Mutating a minibinder against a Knr4/Smi1-like protein

The target is a Knr4/Smi1-like domain-containing protein from Pseudomonadota.

Target sequence: MTPEQFHEQIWKALKPINKEEFHAVASVPPTAEAVSFIETSTGIKIPEEFATFSMKTNGLCIMAKESVWPEAKLFDVAPAWTFHCGVVLLGIDTDDLPEWASILEAYKQLVERFEITDVLPLLTIYGDSNHVWGVRKDGAFVEVYDDEITVLDKEFTDVYSEEIEALMQRLNDMKKRVAARQK

Starting binder sequence: MTKAERKKEAERILEFVKPLKDNGFYTDEEYDEIYKRAEKLVAITGGLSSPWTVLMIILLTDYLKN

The two are predicted to dock like this:
């Protein structure tokens, strides 16, 4: 996938977002030194299309508004996914990038929790510490769930679109559960 | 904080959302509203909150929304 195709597919994935329910924020562009530091620190190359996107839009976070996202206490038993209120393209560190949106912090967590050293995280779900997508050292696109690595045969941007759609669907499912409880 | 200082800090904060406007996620009107809310919040906090904190408050809550 070219950097231009990656750029187009990311923004296309966001077209269905209702801005009364979800908002987006990013960080400032990283320095070339910060990009290099990730690659030297991990031994894993950032995919060109992802790095090119990040130089324009770094650490893109799509998050639910608090006033719209139902509180977990409205359910008898709140499944973990009721906290999964955002989709995060992880960013290259800048002075203002939060730790939960950082590629390097996510990498550190994979190493510390699971001794996985050969995956560079690129996509997470806000509120879900058990699930990341990224690039393995051999260039494969992978999904990591807990300590299990699965090689994916679909495009990164297809996964991004699926997770954006799933985020919107989680909100709809929570609304249905709240409505059903009131009957 | 002076009026000029609030405007400068709000402009710096808006750099964090400019790619979103440039790529059509936010309209010019939405971007201008974010600017106005950021300027108000900067005045309240005295410019002490990070751009991420300001944006998370104004984008993810209805605080200062009109």
């Amino acid at each position: 996938m070219t950097p231009e195709q990656f750029h187009e597919q990311i923004w296309k994935a966001l077209k269905p977002i209702n801005k009364e329910e979800f908002h987006a924020v990013a960080s400032v562009p990283p320095t070339a030194e910060a990009v290099s530091f990730i690659e030297t620190s991990t031994g894993i190359k950032i995919p060109e299309e992802f790095a090119t996107f990040s130089m324009k839009t770094n650490g893109l976070c799509i998050m639910a508004k608090e006033s719209v996202w139902p509180e977990a206490k409205l359910f008898d038993v709140a499944p973990a996914w009721t906290f999964h209120c955002g989709v995060v393209l992880l960013g290259i560190d800048t002075d203002d990038l939060p730790e939960w949106a950082s590629i390097l912090e996510a990498y550190k967590q994979l190493v510390e929790r699971f001794e996985i050293t050969d995956v560079l995280p690129l996509l997470t779900i806000y509120g879900d510490s058990n699930h990341v997508w990224g690039v393995r050292k051999d260039g494969a696109f992978v999904e990591v769930y807990d300590d299990e690595i699965t090689v994916l045969d679909k495009e990164f941007t297809d996964v991004y679109s699926e997770e954006i759609e799933a985020l919107m669907q989680r909100l709809n499912d929570m609304k249905k559960r709240v409505a059903a409880r009131q009957k | 904080m002076t009026k000029a200082e609030r405007k400068k800090e709000a402009e710096r904060i808006l750099e964090f959302v400019k790619p979103l406007k440039d790529n059509g996620f936010y309209t010019d009107e939405e971007y201008d509203e974010i600017y106005k809310r950021a300027e108000k919040l900067v005045a309240i906090t005295g410019g002490l909150s990070s751009p991420w904190t300001v944006l998370m408050i104004i984008l993810l809550t209805d605080y200062l929304k009109n």

All structures and binding outcomes here come from computation, not measurement.

The first design combines binder mutations F25Q, E30R and L60V, and is expected to reduce affinity greatly. No reliable pose emerges. In the starting binder, F25 rests against target L14, I17, K19 and A24, E30 forms a salt bridge with target K19, and L60 touches target M63. Arginine beside that lysine may be repelled, though no mutation can be blamed individually.

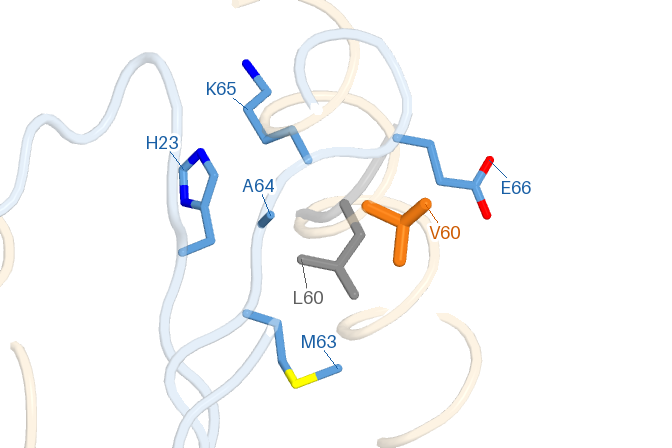
L60V laid onto the earlier pose near target H23, M63 and E66, with the old side chain gray, the new one orange and target residues blue. These views use one predicted model apiece and draw its polar contacts as dashes; some don't hold up in repeat predictions, and the text doesn't count them.

With L20F, F25M and Y26F, a large drop in affinity is predicted, again without a trustworthy pose. Binder L20 normally sits against target W11, A24, V25 and L60, where a ring might be too bulky. Y26 hydrogen bonds to target H23 and the A24 backbone, and phenylalanine lacks its hydroxyl.

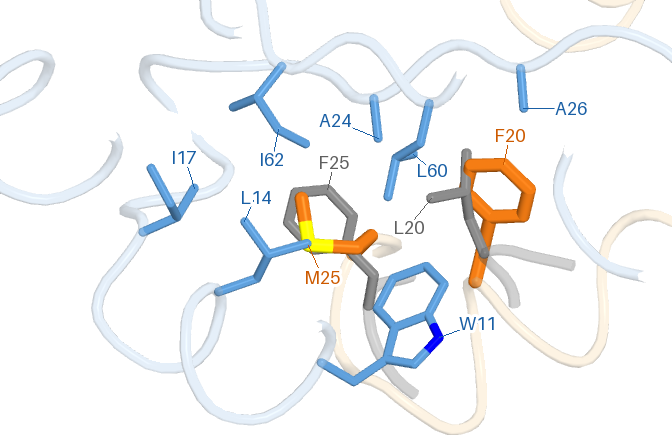
F25M and L20F with target W11, L14, I17 and A24.

L59T, in the binder's third helix, is expected to reduce affinity. Threonine keeps leucine's contact with target H23 and adds a hydrogen bond to it, but binder Y26 loses its own bond to that histidine, and W52 loses one to the target D96 backbone. A new hydrogen bond need not be a net gain.

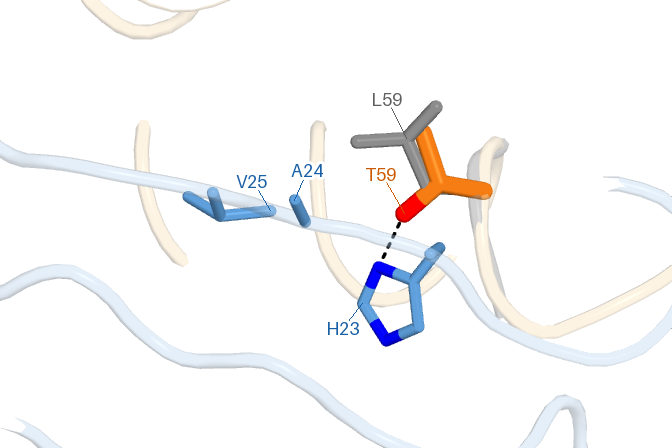
L59T with target H23, A24 and V25.

Together, L20Y, N23T and W52N should reduce affinity sharply, and their pose is uncertain. They alter the binder's L20 packing, the N23 hydrogen bond to target H7, and the broad W52 contact with target V25 to S27, C61, D96 to P98 and W100. Their separate costs are unknown.

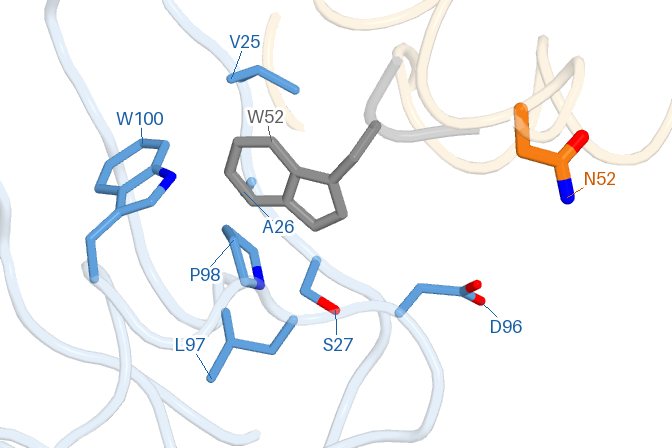
W52N laid onto the earlier pose near target V25, D96, P98 and W100.

For L59A, the prediction is reduced affinity. Alanine still touches target H23, so the contacts offer little explanation, though a methyl group presumably covers less of the ring than leucine does.

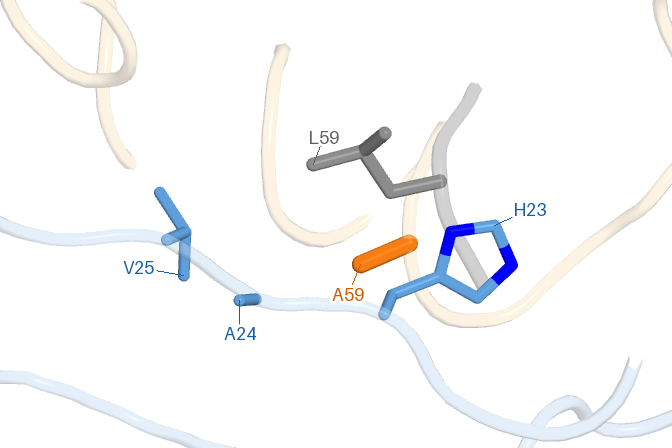
L59A with target H23, A24 and V25.

The combination F16H, W52F and L60S is expected to enhance affinity. In the binder's first helix, H16 keeps phenylalanine's contacts with target S27, V28 and D96, while its polar ring hydrogen bonds to D96 and the A26 backbone. F52 covers less than tryptophan but retains target V25, A26, C61, P98 and W100. S60 adds a side-chain hydrogen bond to the target E66 backbone, and binder M56 takes over the contact with target M63. Pairing with exposed polar groups may explain the gain, but the credit cannot be divided. This design becomes the running best, and all three mutations carry forward.

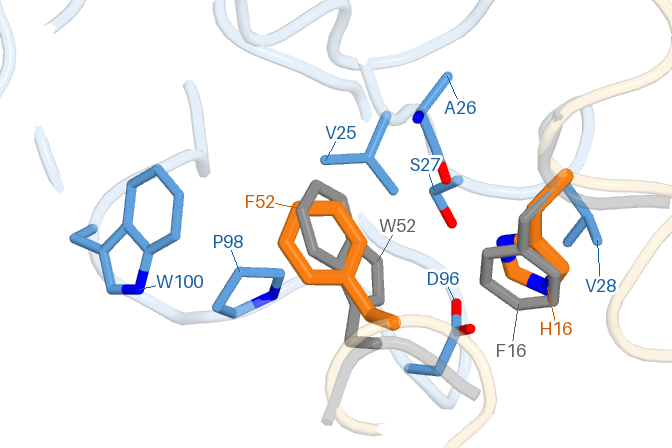
W52F and F16H with target V25, A26, D96, P98 and W100.

T61S, in the loop after the third helix, is predicted to reduce affinity. Threonine only grazes target E66, whereas serine makes a backbone hydrogen bond to target K65, and binder D62 gains a bond to target S67. However, binder S60 loses its side-chain bond to the E66 backbone, which may matter more.

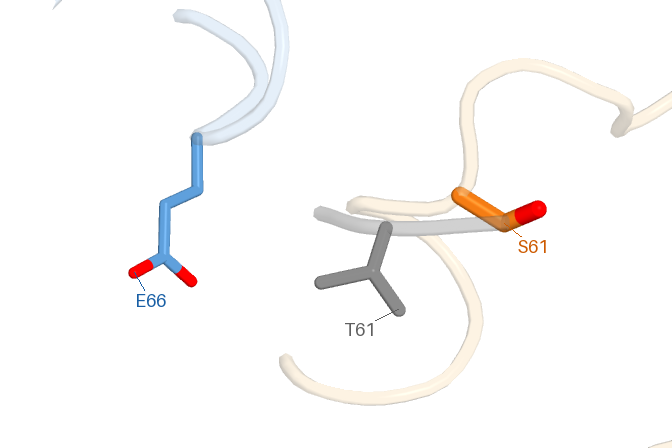
T61S beside target E66.

A steep reduction in affinity is expected from P19K, L20K and L59I, which yield no dependable pose. In the running best, P19 touches target T57, L59 touches target H23, and L20 occupies the nonpolar patch around target W11. Burying a lysine there is a plausible cost, though it is not tested alone.

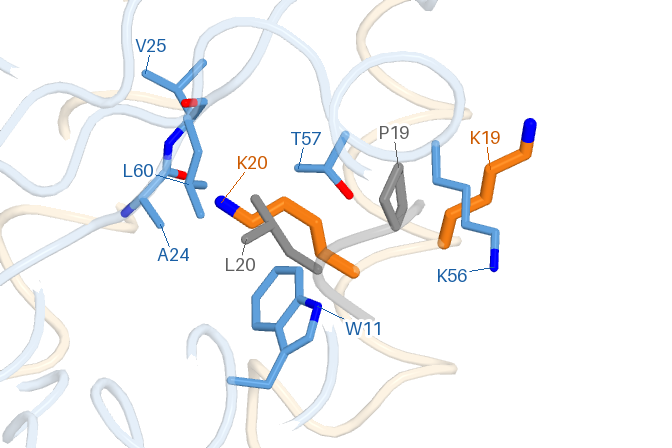
L20K and P19K laid onto the earlier pose near target W11, A24, K56 and T57.

S60A is expected to reduce affinity. The backbone-to-backbone hydrogen bond with target E66 survives, but the side-chain bond disappears, as does the contact with target H23. Because only a hydroxyl is removed, this suggests that the hydroxyl itself contributes.

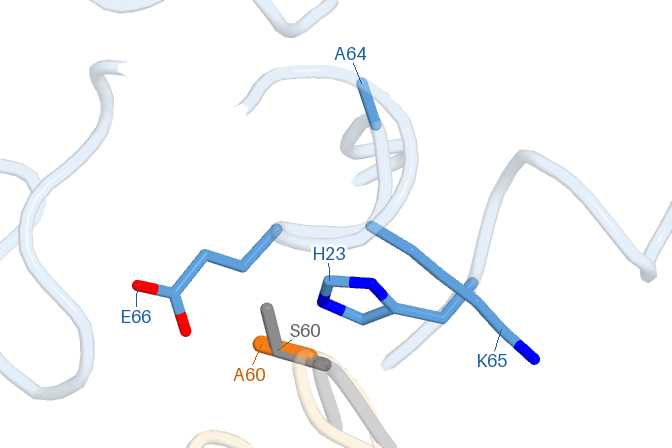
S60A with target H23, K65 and E66.

Affinity is also predicted to fall with L59F. The ring touches target H23 as leucine does, but neighboring binder S60 loses its hydrogen bonds to target E66. With threonine, alanine and phenylalanine all faring worse, leucine's size and shape seem to suit this spot.

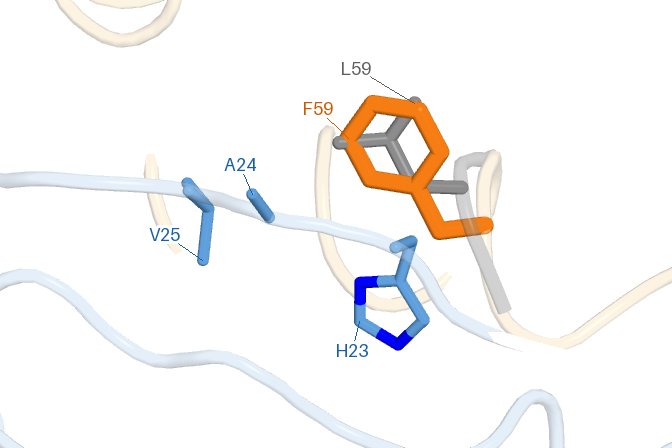
L59F with target H23, A24 and V25.

N23I, at the end of the first helix, is expected to reduce affinity markedly. Isoleucine still lies against target W11 but cannot make asparagine's hydrogen bond to target H7. Binder P19 and Y26 also lose their contacts with target T57 and K19, respectively. The amide probably helps seat this whole stretch.

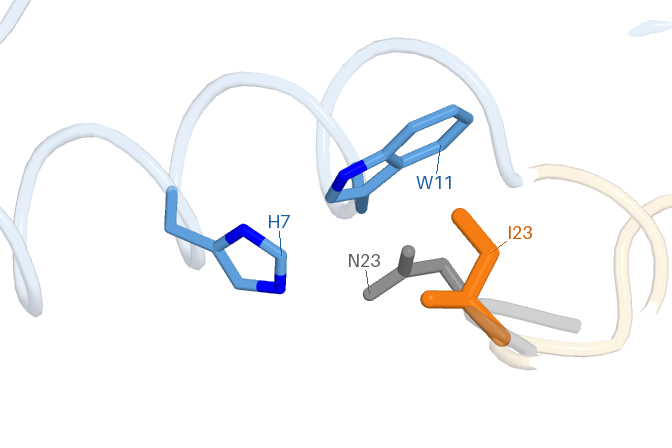
N23I with target H7 and W11.

The loop mutation F25I brings a large predicted reduction in affinity. Isoleucine keeps the backbone hydrogen bond to target K19 and touches W11 and L14, but gives up phenylalanine's packing against I17, K19 and A24. Binder H16, P19 and Y26 lose interactions too. Hydrophobicity alone seems insufficient without the ring's reach and flat shape.

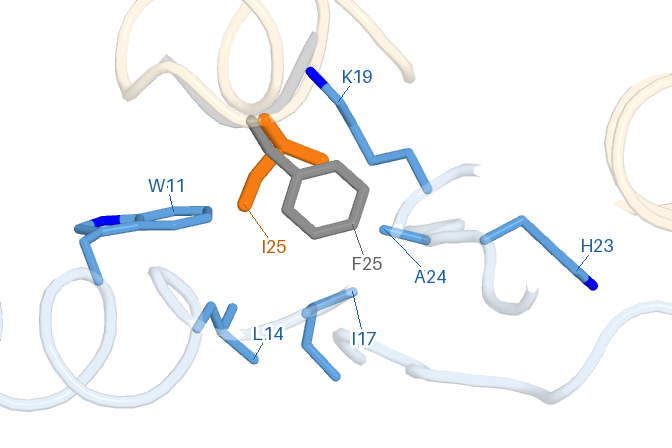
F25I with target W11, L14, I17, K19 and A24.

Combining F25N, Y26E and E30D is expected to reduce affinity severely, and no pose can be placed with confidence. All three original residues lie against target K19. Acidic groups might suit that lysine, but are probably poor compensation for losing both aromatic rings.

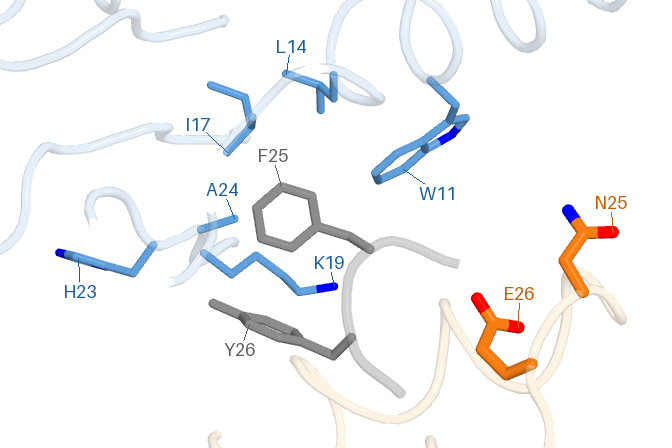
F25N and Y26E laid onto the earlier pose near target L14, I17, K19 and A24.

F52H, in the third helix, is expected to enhance affinity. Histidine keeps the contacts with target V25, P98 and W100 while releasing A26 and C61. Target D96 loses its hydrogen bond with binder H16 and gains a salt bridge with binder R12. A compact, polar ring may suit this site near the acidic loop, although the contacts do not settle the cause. F52H is carried forward in the new running best.

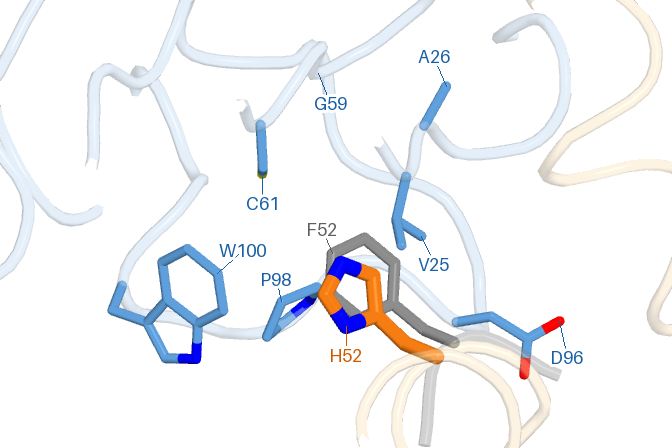
F52H with target V25, D96, P98 and W100.

Next come H16F, V54F and S60L, with a strong predicted reduction in affinity. Binder V54 has no steady target contact, whereas F54 reaches target V25, A26, P98 and W100. Meanwhile, restoring the starting residues at 16 and 60 removes their side-chain hydrogen bonds to the target A26 and E66 backbones, and L60 makes no lasting contact. Those losses may outweigh the added packing, or the new ring may crowd the site.

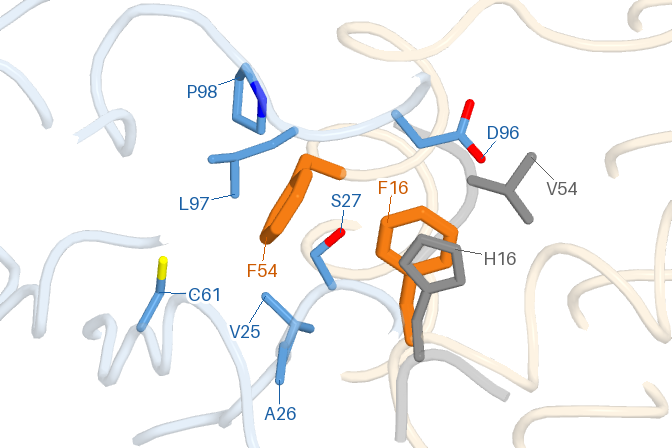
H16F and V54F with target V25, A26, D96 and P98.

E30D, P51K and M56F together are expected to reduce affinity substantially. The pose shifts, although binder D30 keeps the salt bridge to target K19. K51 merely brushes target D95 and D96, where proline packed against D96, and F56 loses methionine's contacts with target H23 and M63. The binder R12 salt bridge also disappears. A lysine near acidic residues is no guarantee of a useful pairing.

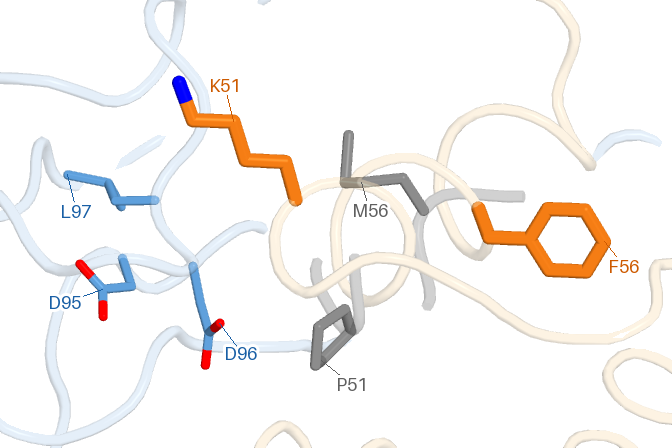
P51K and M56F, with the old binder laid onto the new pose, near target D95, D96 and L97.

L55A is expected to leave affinity about the same. Alanine hardly reaches target V25, which leucine packs against, suggesting that this contact is dispensable. Interactions also rearrange, with target D96 trading its salt bridge to binder R12 for a hydrogen bond to H16. The running best keeps L55.

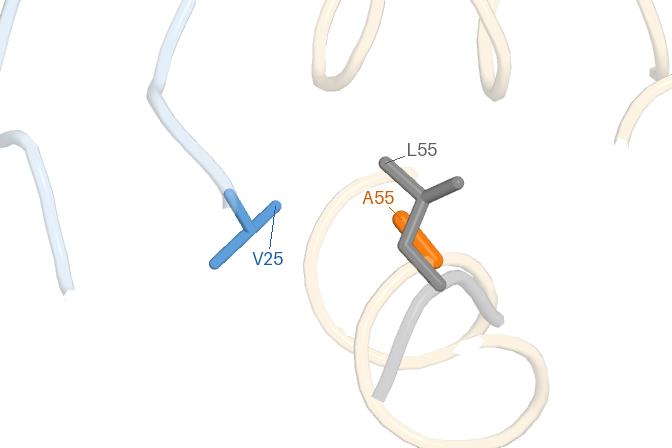
L55A beside target V25.

The best design overall carries F16H, W52H and L60S. Its modelled interface is confident, and its predicted affinity is far greater than that of the starting binder.

Final binder sequence: MTKAERKKEAERILEHVKPLKDNGFYTDEEYDEIYKRAEKLVAITGGLSSPHTVLMIILSTDYLKN

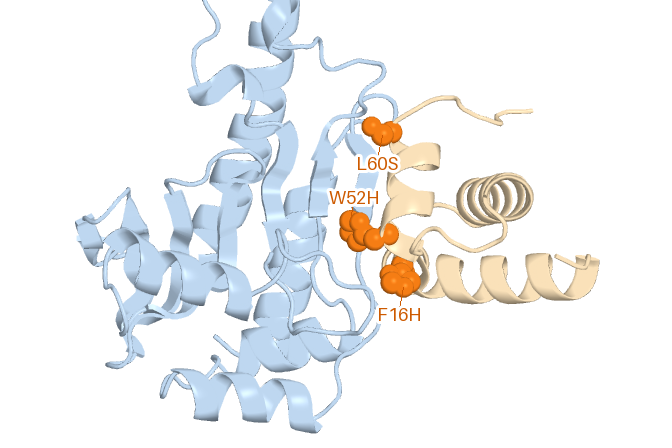
The final complex, with the target pale blue, the binder pale orange and side chains that differ from the start as orange spheres.

For this target, the predictions favor well-fitted nonpolar residues with precisely placed polar partners. The clearest binder preferences are phenylalanine at 25 against target L14 and I17, asparagine at 23 for target H7, leucine at 59 on target H23, and a compact histidine ring at 52 against target V25, P98 and W100. Serine at 60 supplies a hydroxyl for the target E66 backbone, apparently helped by threonine at 61.

Less direct evidence, from contacts and combined mutations, favors binder H16 beside target A26, L20 against W11, Y26 and E30 around K19, M56 on H23 and M63, and R12 near D96. Binder position 55 tolerates a smaller side chain. The predictions argue against removing the ring at 25, making 23 or 60 nonpolar, replacing leucine at 59, or accepting a new contact that displaces an established hydrogen bond.